Nanobody changes against a DUF695 domain protein from Leptonema illini

The nanobody covers a face of β-strands on the DUF695 domain-containing protein of Leptonema illini, along with neighboring loops and the edge of a helix. The surface mixes nonpolar, polar and charged side chains. All structures here, and every gain, loss or neutral effect, are computational estimates rather than measurements.

Target sequence: MGNDLSQIHITESWKVLNLQTGTTNAIVRINEGLSSIKGHPSLSNRIGIAMPLPPEISMDDLNSIEDFLFDSSEASNNRFIIAVIITAPEFREFVLYLNDPSDAIKVIENMKRKYPKWQFQYYVKSDPNWEGYSEFLR

Starting nanobody: QVQLQESGGGLVQAGGSLRLSCVASGRISDSDYMVWFRQAPGKERKFVAAINIALIIYAESVKGRFTISRDNAKNTVHLQMNSLKPEDTAVYYCHSENFARGREYWGKGTQVTVSS

Predicted complex (target, then binder):
Amino acid sequence: MGNDLSQIHITESWKVLNLQTGTTNAIVRINEGLSSIKGHPSLSNRIGIAMPLPPEISMDDLNSIEDFLFDSSEASNNRFIIAVIITAPEFREFVLYLNDPSDAIKVIENMKRKYPKWQFQYYVKSDPNWEGYSEFLR
Amino acid sequence: QVQLQESGGGLVQAGGSLRLSCVASGRISDSDYMVWFRQAPGKERKFVAAINIALIIYAESVKGRFTISRDNAKNTVHLQMNSLKPEDTAVYYCHSENFARGREYWGKGTQVTVSS
Repeated sequence: MGNDLSQIHITESWKVLNLQTGTTNAIVRINEGLSSIKGHPSLSNRIGIAMPLPPEISMDDLNSIEDFLFDSSEASNNRFIIAVIITAPEFREFVLYLNDPSDAIKVIENMKRKYPKWQFQYYVKSDPNWEGYSEFLR
Repeated sequence: QVQLQESGGGLVQAGGSLRLSCVASGRISDSDYMVWFRQAPGKERKFVAAINIALIIYAESVKGRFTISRDNAKNTVHLQMNSLKPEDTAVYYCHSENFARGREYWGKGTQVTVSS
């Protein structure tokens, strides 16, 4: 039961938040449609995938990377789900939820091979209550 | 409420090293962004380095010379500055940022002076 992700229905409802902290501006995209499955026992791990945004990176580069991640999620039958995308002046971070972190790590390795010009870092954290998603809900 | 206090600044000759520390007096989550900025006299405040749980970013001008690190047990962020140059002379500010809560905190700064 807890590991069967084939029964999960993903509703796409992306909201854009323009968050300012005085001297810094970030654009946060959050799929509010995931609120119906947040905390699912088979989606208890969070991975943040982050990339620095050097001056030469183009919007086409960023769109391609993002499409790669969403296409990979779809090809995996939602074995990992992209929940939040944070874009700050110096970096972009994708926040994913999944059961087995190795599924996203394989995708990150493929992403590094496809985009060798850009840098990608990641972390893995247990987050059964989806705190990394819920903190952005308004 | 978070309060930030920098230390470790001082006068050093070019080519020398300094280690800055920033101690936070309140809760800093793993996902908060801790940032070093610097401001030279008469210049705009500029980004130096940032760290969160695993993400580390450097300004191009300090890559390979500066290392940012975080000690969660001591609630402290460090900036190891090696191979210092006179153009690194500035007041260095510790900054914490939580985009989800729309909050930021600044330290009062610590002076770094690099003599030729």

Numbering runs sequentially along each chain, with no antibody scheme. Every change is in the nanobody, and each mutant is compared with the parent sequence, the best design up to that point.

1. With N52→K in CDR2, predicted binding is improved. The asparagine only grazes target E93, whereas the longer, positive lysine forms a salt bridge with it, the likely source of the gain. Nanobody L55 also comes to rest against that glutamate. K52 enters the parent sequence.

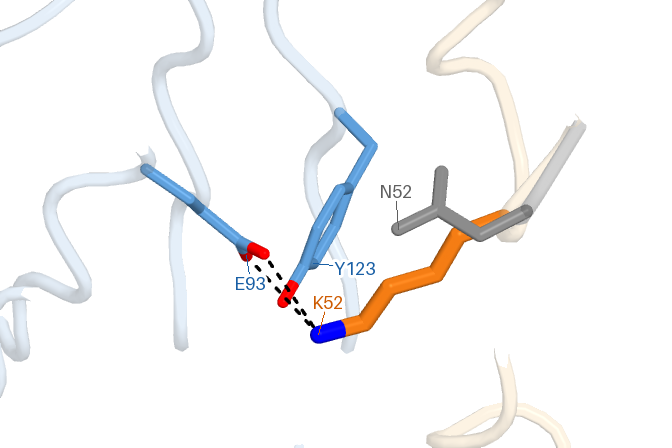
N52→K near target E93 and Y123, with the old side chain gray, the new one orange and target residues blue. The close-ups each come from a single predicted structure, whose polar contacts are dashed; the discussion ignores those that don't recur across predictions.

2. Y33→R/A100→F, in CDR1 and CDR3, gives a predicted loss. In the parent, Y33 lies against target F91 and hydrogen-bonds to E93, while A100 nestles against target E135 and F136 and bonds through its backbone to R138. The mutant cannot be placed reliably, so its contacts are unknown. Losing a ring at 33 or adding bulk at 100 could be responsible.

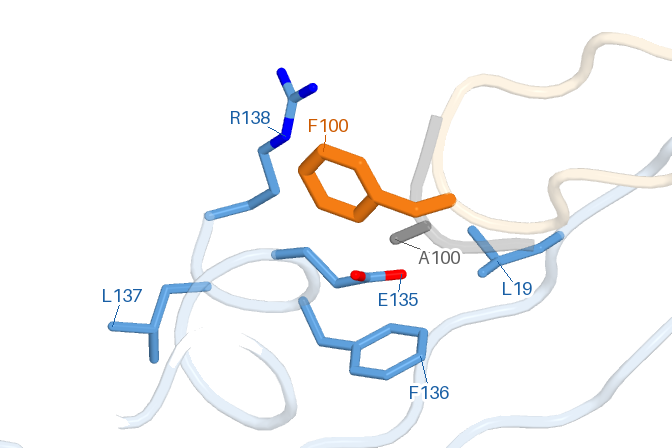
A100→F beside target E135, F136 and R138.

3. Y33→K/A100→Y is predicted to be severely damaging. Again a flexible positive chain replaces the ring beside target F91, a large aromatic replaces the alanine beside target F136, and no dependable binding arrangement emerges. Placing a positive residue near target E93 is evidently not sufficient in this combination.

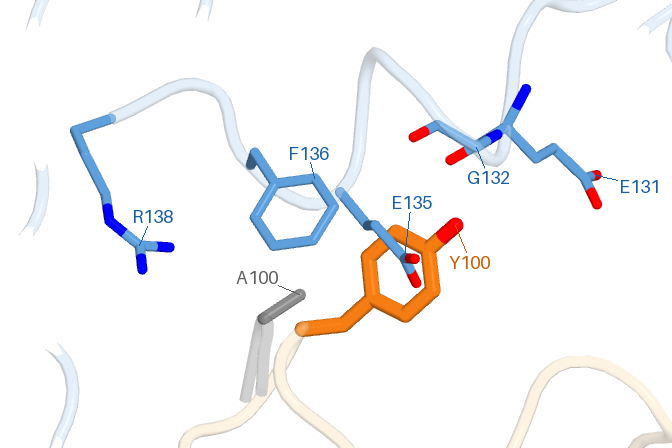
A100→Y laid onto the parent's pose, near target E135, F136 and R138.

4. Y33→R/L55→T/A100→I brings a large predicted loss. Besides altering 33 and 100, it shortens the CDR2 leucine that spans target A50, E93 and Q121 to Y123, and makes it more polar. The mutant's position is uncertain. Since 33 and 100 always change together, neither can be singled out, and the parent keeps all three residues.

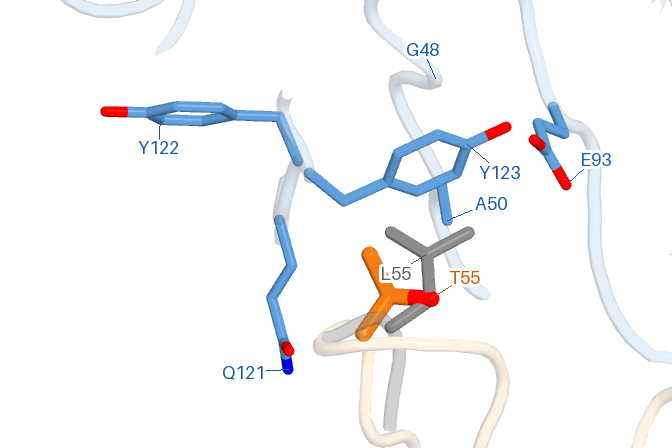
L55→T among target A50, E93, Q121, Y122 and Y123.

5. For S31→D/I53→R/G102→I/R103→E, predicted binding is greatly improved. In CDR1, a serine that brushes target E135 becomes an aspartate paired with target R46. In CDR2, R53 keeps the isoleucine's contact with target Y123 and adds K125, although it sits near the like charges of R46 and K125. In CDR3, I102 meets target T21 more fully than glycine does, while 103 remains marginal. Nanobody D30 loses its salt bridge to target K125. The new charge pair and added nonpolar contact plausibly outweigh that, but no change is isolated. All four are carried forward.

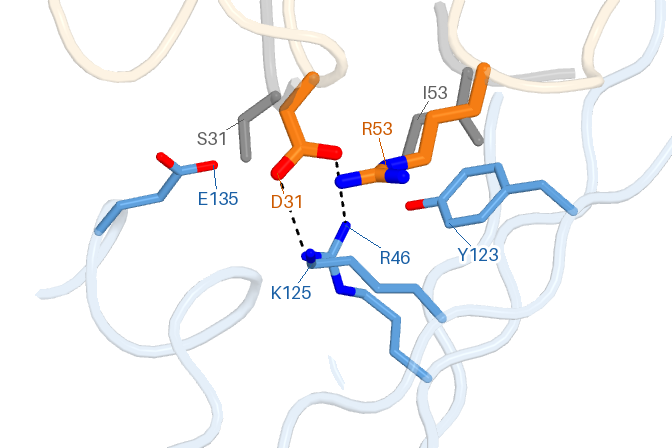
I53→R and S31→D with target R46, Y123, K125 and E135.

6. Y33→W/E103→P is predicted to be advantageous. Tryptophan preserves both roles of the tyrosine, resting on target F91 and hydrogen-bonding to E93, and its broader ring may suit the site better. Proline gives up the glutamate's faint contact with target T21. Both changes join the parent.

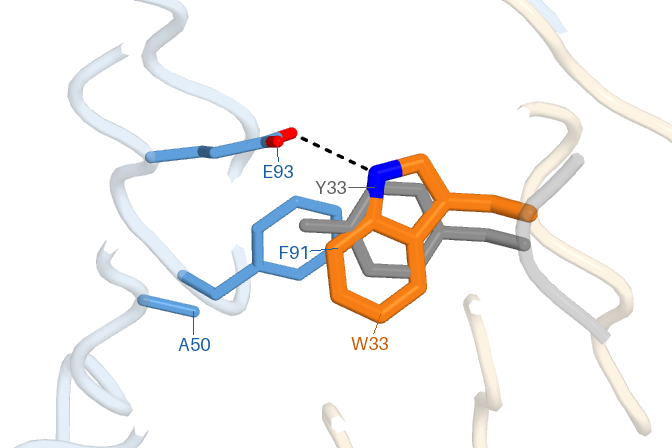
Y33→W next to target A50, F91 and E93.

7. Predicted binding is reduced by E97→H/F99→Y/E104→H, all in CDR3. Residue 97 shifts from target T21 to T24. Y99 retains the phenylalanine's contacts with target A26, I86, A88 and F91 but loses T21, and brings a hydroxyl into a largely nonpolar patch. H104 drops the hydrogen bond to the backbone of target G22, and nanobody W33 loses its bond to target E93. Any of these could contribute, and the parent stands.

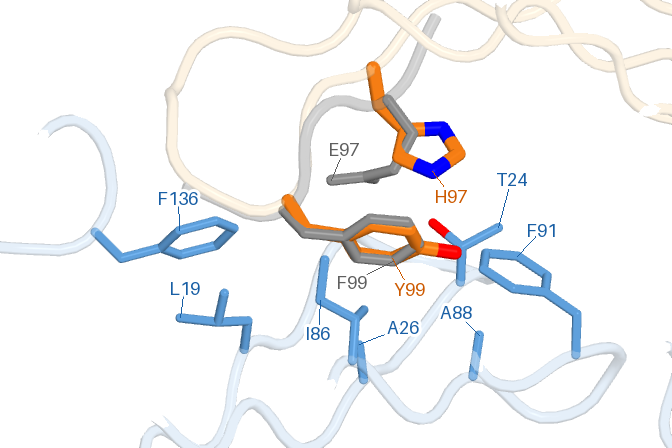
F99→Y and E97→H with target T24, A26, I86, A88 and F91.

8. D32→S/I57→L produces a large predicted loss. CDR1 residue 32 has no lasting target contact in either form, and CDR2 residue 57 meets target P52 and F91 as either isomer. Nanobody W33 even gains target A50. The contacts do not account for the drop, and the pair is discarded.

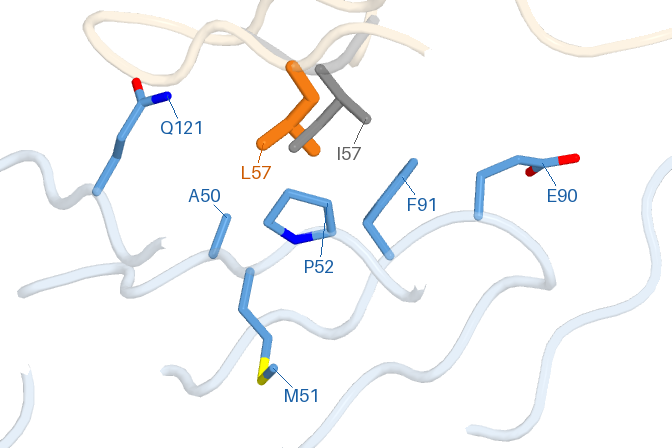
I57→L near target A50, P52 and F91.

9. K52→L/L55→R/I56→L/N98→L is predicted to be highly damaging, and the complex cannot be modelled with confidence. Leucine at 52 cannot supply the salt bridge to target E93, and arginine at 55 puts a charge where leucine covers target A50 and Q121 to Y123. Both are plausible costs. The other two changes affect a backbone bond site at target Q121 and a light CDR3 contact with target E135 and F136. None is kept.

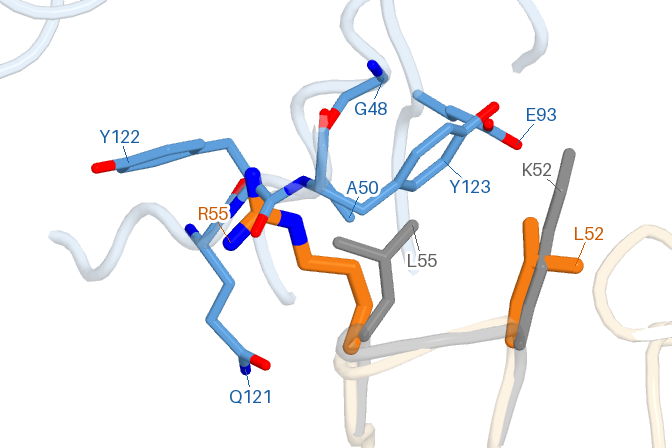
L55→R and K52→L laid onto the parent's pose, near target A50, E93, Q121 and Y123.

10. With I57→L/N98→H, predicted binding is sharply reduced. L57 still meets target P52 and F91. H98 turns the asparagine's glancing contact into a hydrogen bond and close contact with target E135. The loss is unexplained, and shows that an extra hydrogen bond need not mean a better design. The parent stays.

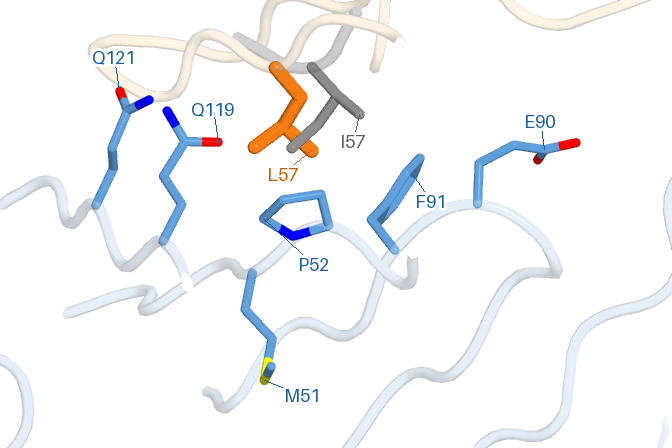
I57→L beside target P52, F91 and Q121.

11. I57→L alone gives a predicted loss. Leucine adds target A50 to P52 and F91, and framework F37 gains target E90, while nanobody E104 trades its bond to the target G22 backbone for one to T23. These contacts offer no clear cause, and I57 stays. The loss is smaller than in mutants 8 and 10, suggesting that D32→S and N98→H carry costs of their own there.

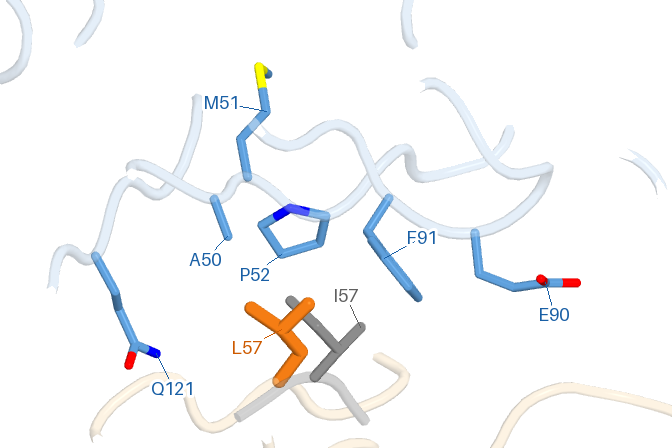
I57→L with target A50, P52, E90 and F91.

12. E97→I leaves predicted binding essentially unchanged. Either side chain lies against target T21, so this CDR3 contact appears not to need a charge. The parent retains E97.

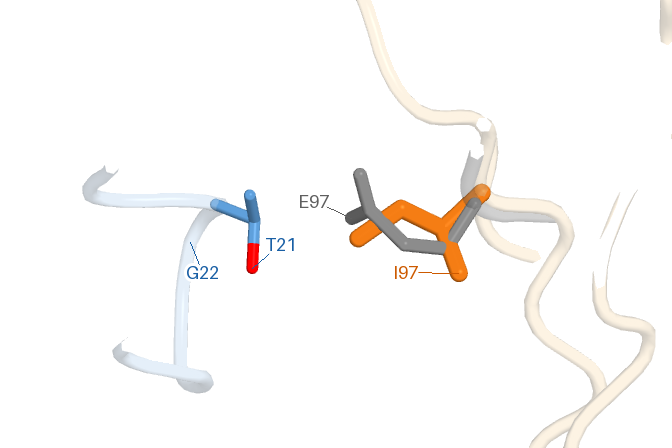
E97→I near target T21 and G22.

13. L55→I/I56→K/I57→L, all in CDR2, yields a predicted gain. I55 keeps the contacts with target A50 and Q121 to Y123. K56 loses the backbone hydrogen bond to target Q121 and only skims it. L57 now extends beyond target P52 and F91 to A50, M51 and Q121, and nanobody W33 and A54 add contacts as well. Because I57→L alone is unfavorable, one or both neighboring changes may let the leucine settle differently. All three enter the parent.

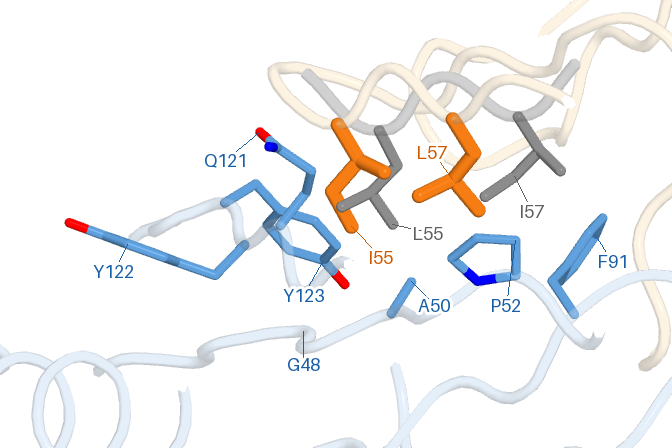
L55→I and I57→L with target A50, P52, F91, Q121 and Y123.

14. R53→H/I55→M/L57→F/Y58→E is predicted to be damaging. In this CDR2 mutant, H53 escapes the nearby positive charges but loses target K125, and M55 keeps the isoleucine's partners. F57 loses target F91, and E58 lacks the tyrosine's backbone bond to target Q119. Those losses may outweigh a new salt bridge between nanobody D31 and target K125. The parent is retained.

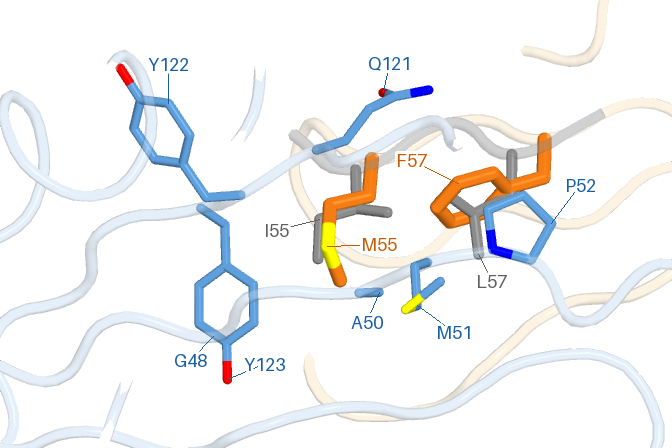
I55→M and L57→F among target A50, M51, P52, Q121 and Y123.

15. Predicted binding is improved by P103→E. The restored glutamate makes only slight contact with target T21, where proline makes none that lasts. Elsewhere in CDR3, A100 regains its backbone bond to target R138 and E104 meets target T23, so removing proline's constraint may let the loop sit better. This also hints that W33 drives the gain in mutant 6. E103 is carried forward.

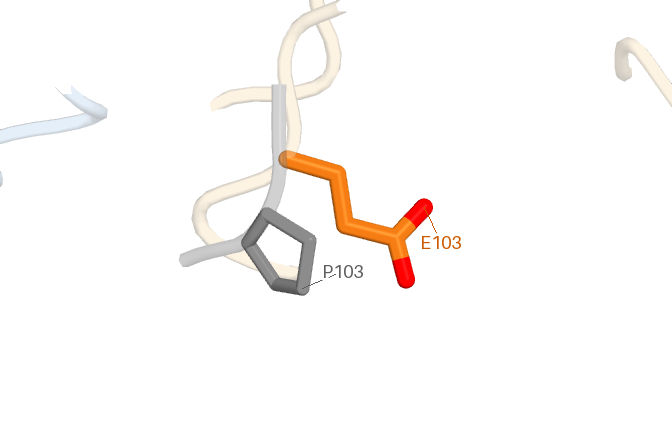
P103→E, with no target residue close enough to be drawn.

16. Y58→A is predicted to be tolerated, with no net change. The hydrogen bond to target Q119 comes from the CDR2 backbone and survives removal of the ring, although framework K63 loses touch with that glutamine. The parent keeps Y58.

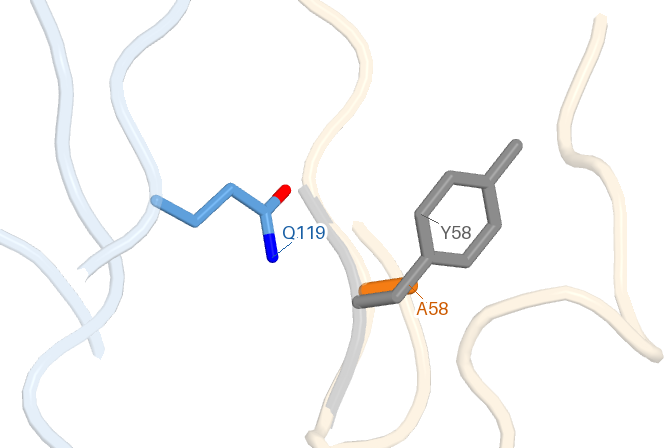
Y58→A beside target Q119.

17. For R53→L/I55→V/I102→L, predicted binding is about the same. L53 covers target Y123 and K125 without the arginine's charge, V55 retains the isoleucine's partners, and L102 moves from target T21 to L19. Nanobody F99 loses target F91. These positions seem to accept alternatives, though opposing effects could cancel. The parent is unaltered.

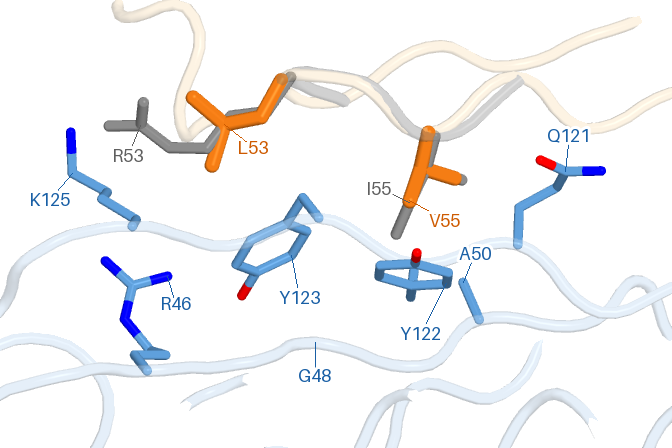
I55→V and R53→L with target A50, Q121, Y123 and K125.

18. D31→L/F99→L leads to a predicted loss. L31 touches target Y123 and K125 but forfeits the salt bridge to R46. The smaller L99 keeps only target A26, losing I86, A88 and F91. Either could explain the result, which new hydrogen bonds from nanobody E97 and E104 do not offset. Neither change is kept.

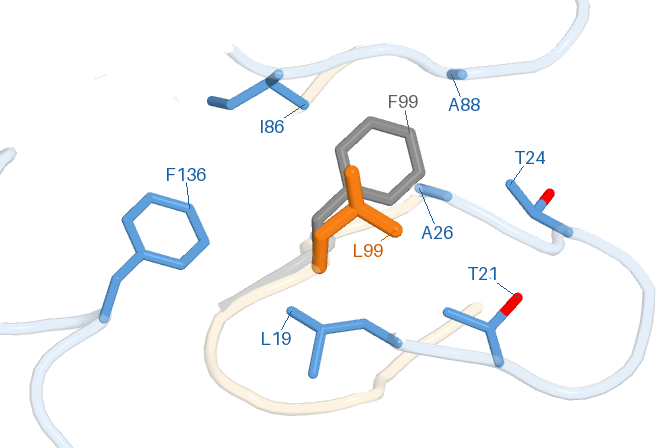
F99→L near target A26, I86 and A88.

The best design is mutant 15, with predicted binding greatly improved over the start and a confidently modelled interface. It carries S31→D/Y33→W/N52→K/I53→R/L55→I/I56→K/I57→L/G102→I/R103→E.

Final nanobody: QVQLQESGGGLVQAGGSLRLSCVASGRISDDDWMVWFRQAPGKERKFVAAIKRAIKLYAESVKGRFTISRDNAKNTVHLQMNSLKPEDTAVYYCHSENFARIEEYWGKGTQVTVSS

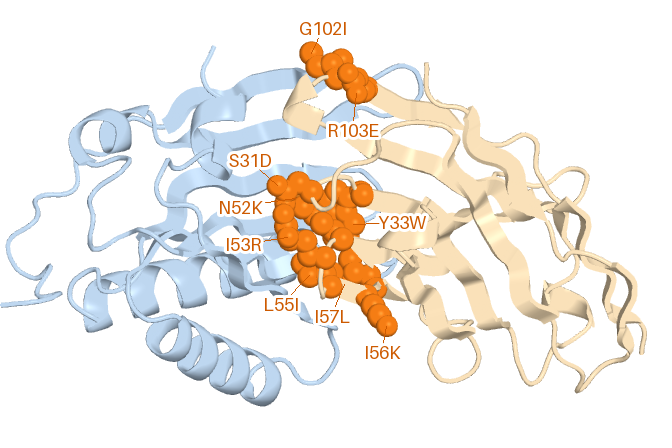
The final complex, with the target pale blue, the nanobody pale orange and side chains that differ from the start as orange spheres.

Against this target, the predictions favor a nonpolar center flanked by matched charges. Nanobody position 33 suits an aromatic that can cover target F91 and hydrogen-bond to E93, and 99 suits a phenylalanine over target A26, I86 and A88. Aliphatic residues at 55 and 57 cover the surface around target A50, P52 and Q121 to Y123, with leucine at 57 favored only alongside I55 and K56. Lysine at 52 pairs with target E93, the best isolated evidence for a charge pair, and aspartate at 31 pairs with target R46. Positions 53, 58, 97 and 102 appear more permissive.

The predictions disfavor a positive chain at 33 combined with bulk at 100, and proline in place of E103. Mutants that replace D31, D32, K52, N98 or F99 in the improved parents also fare worse, although each of those changes comes with others.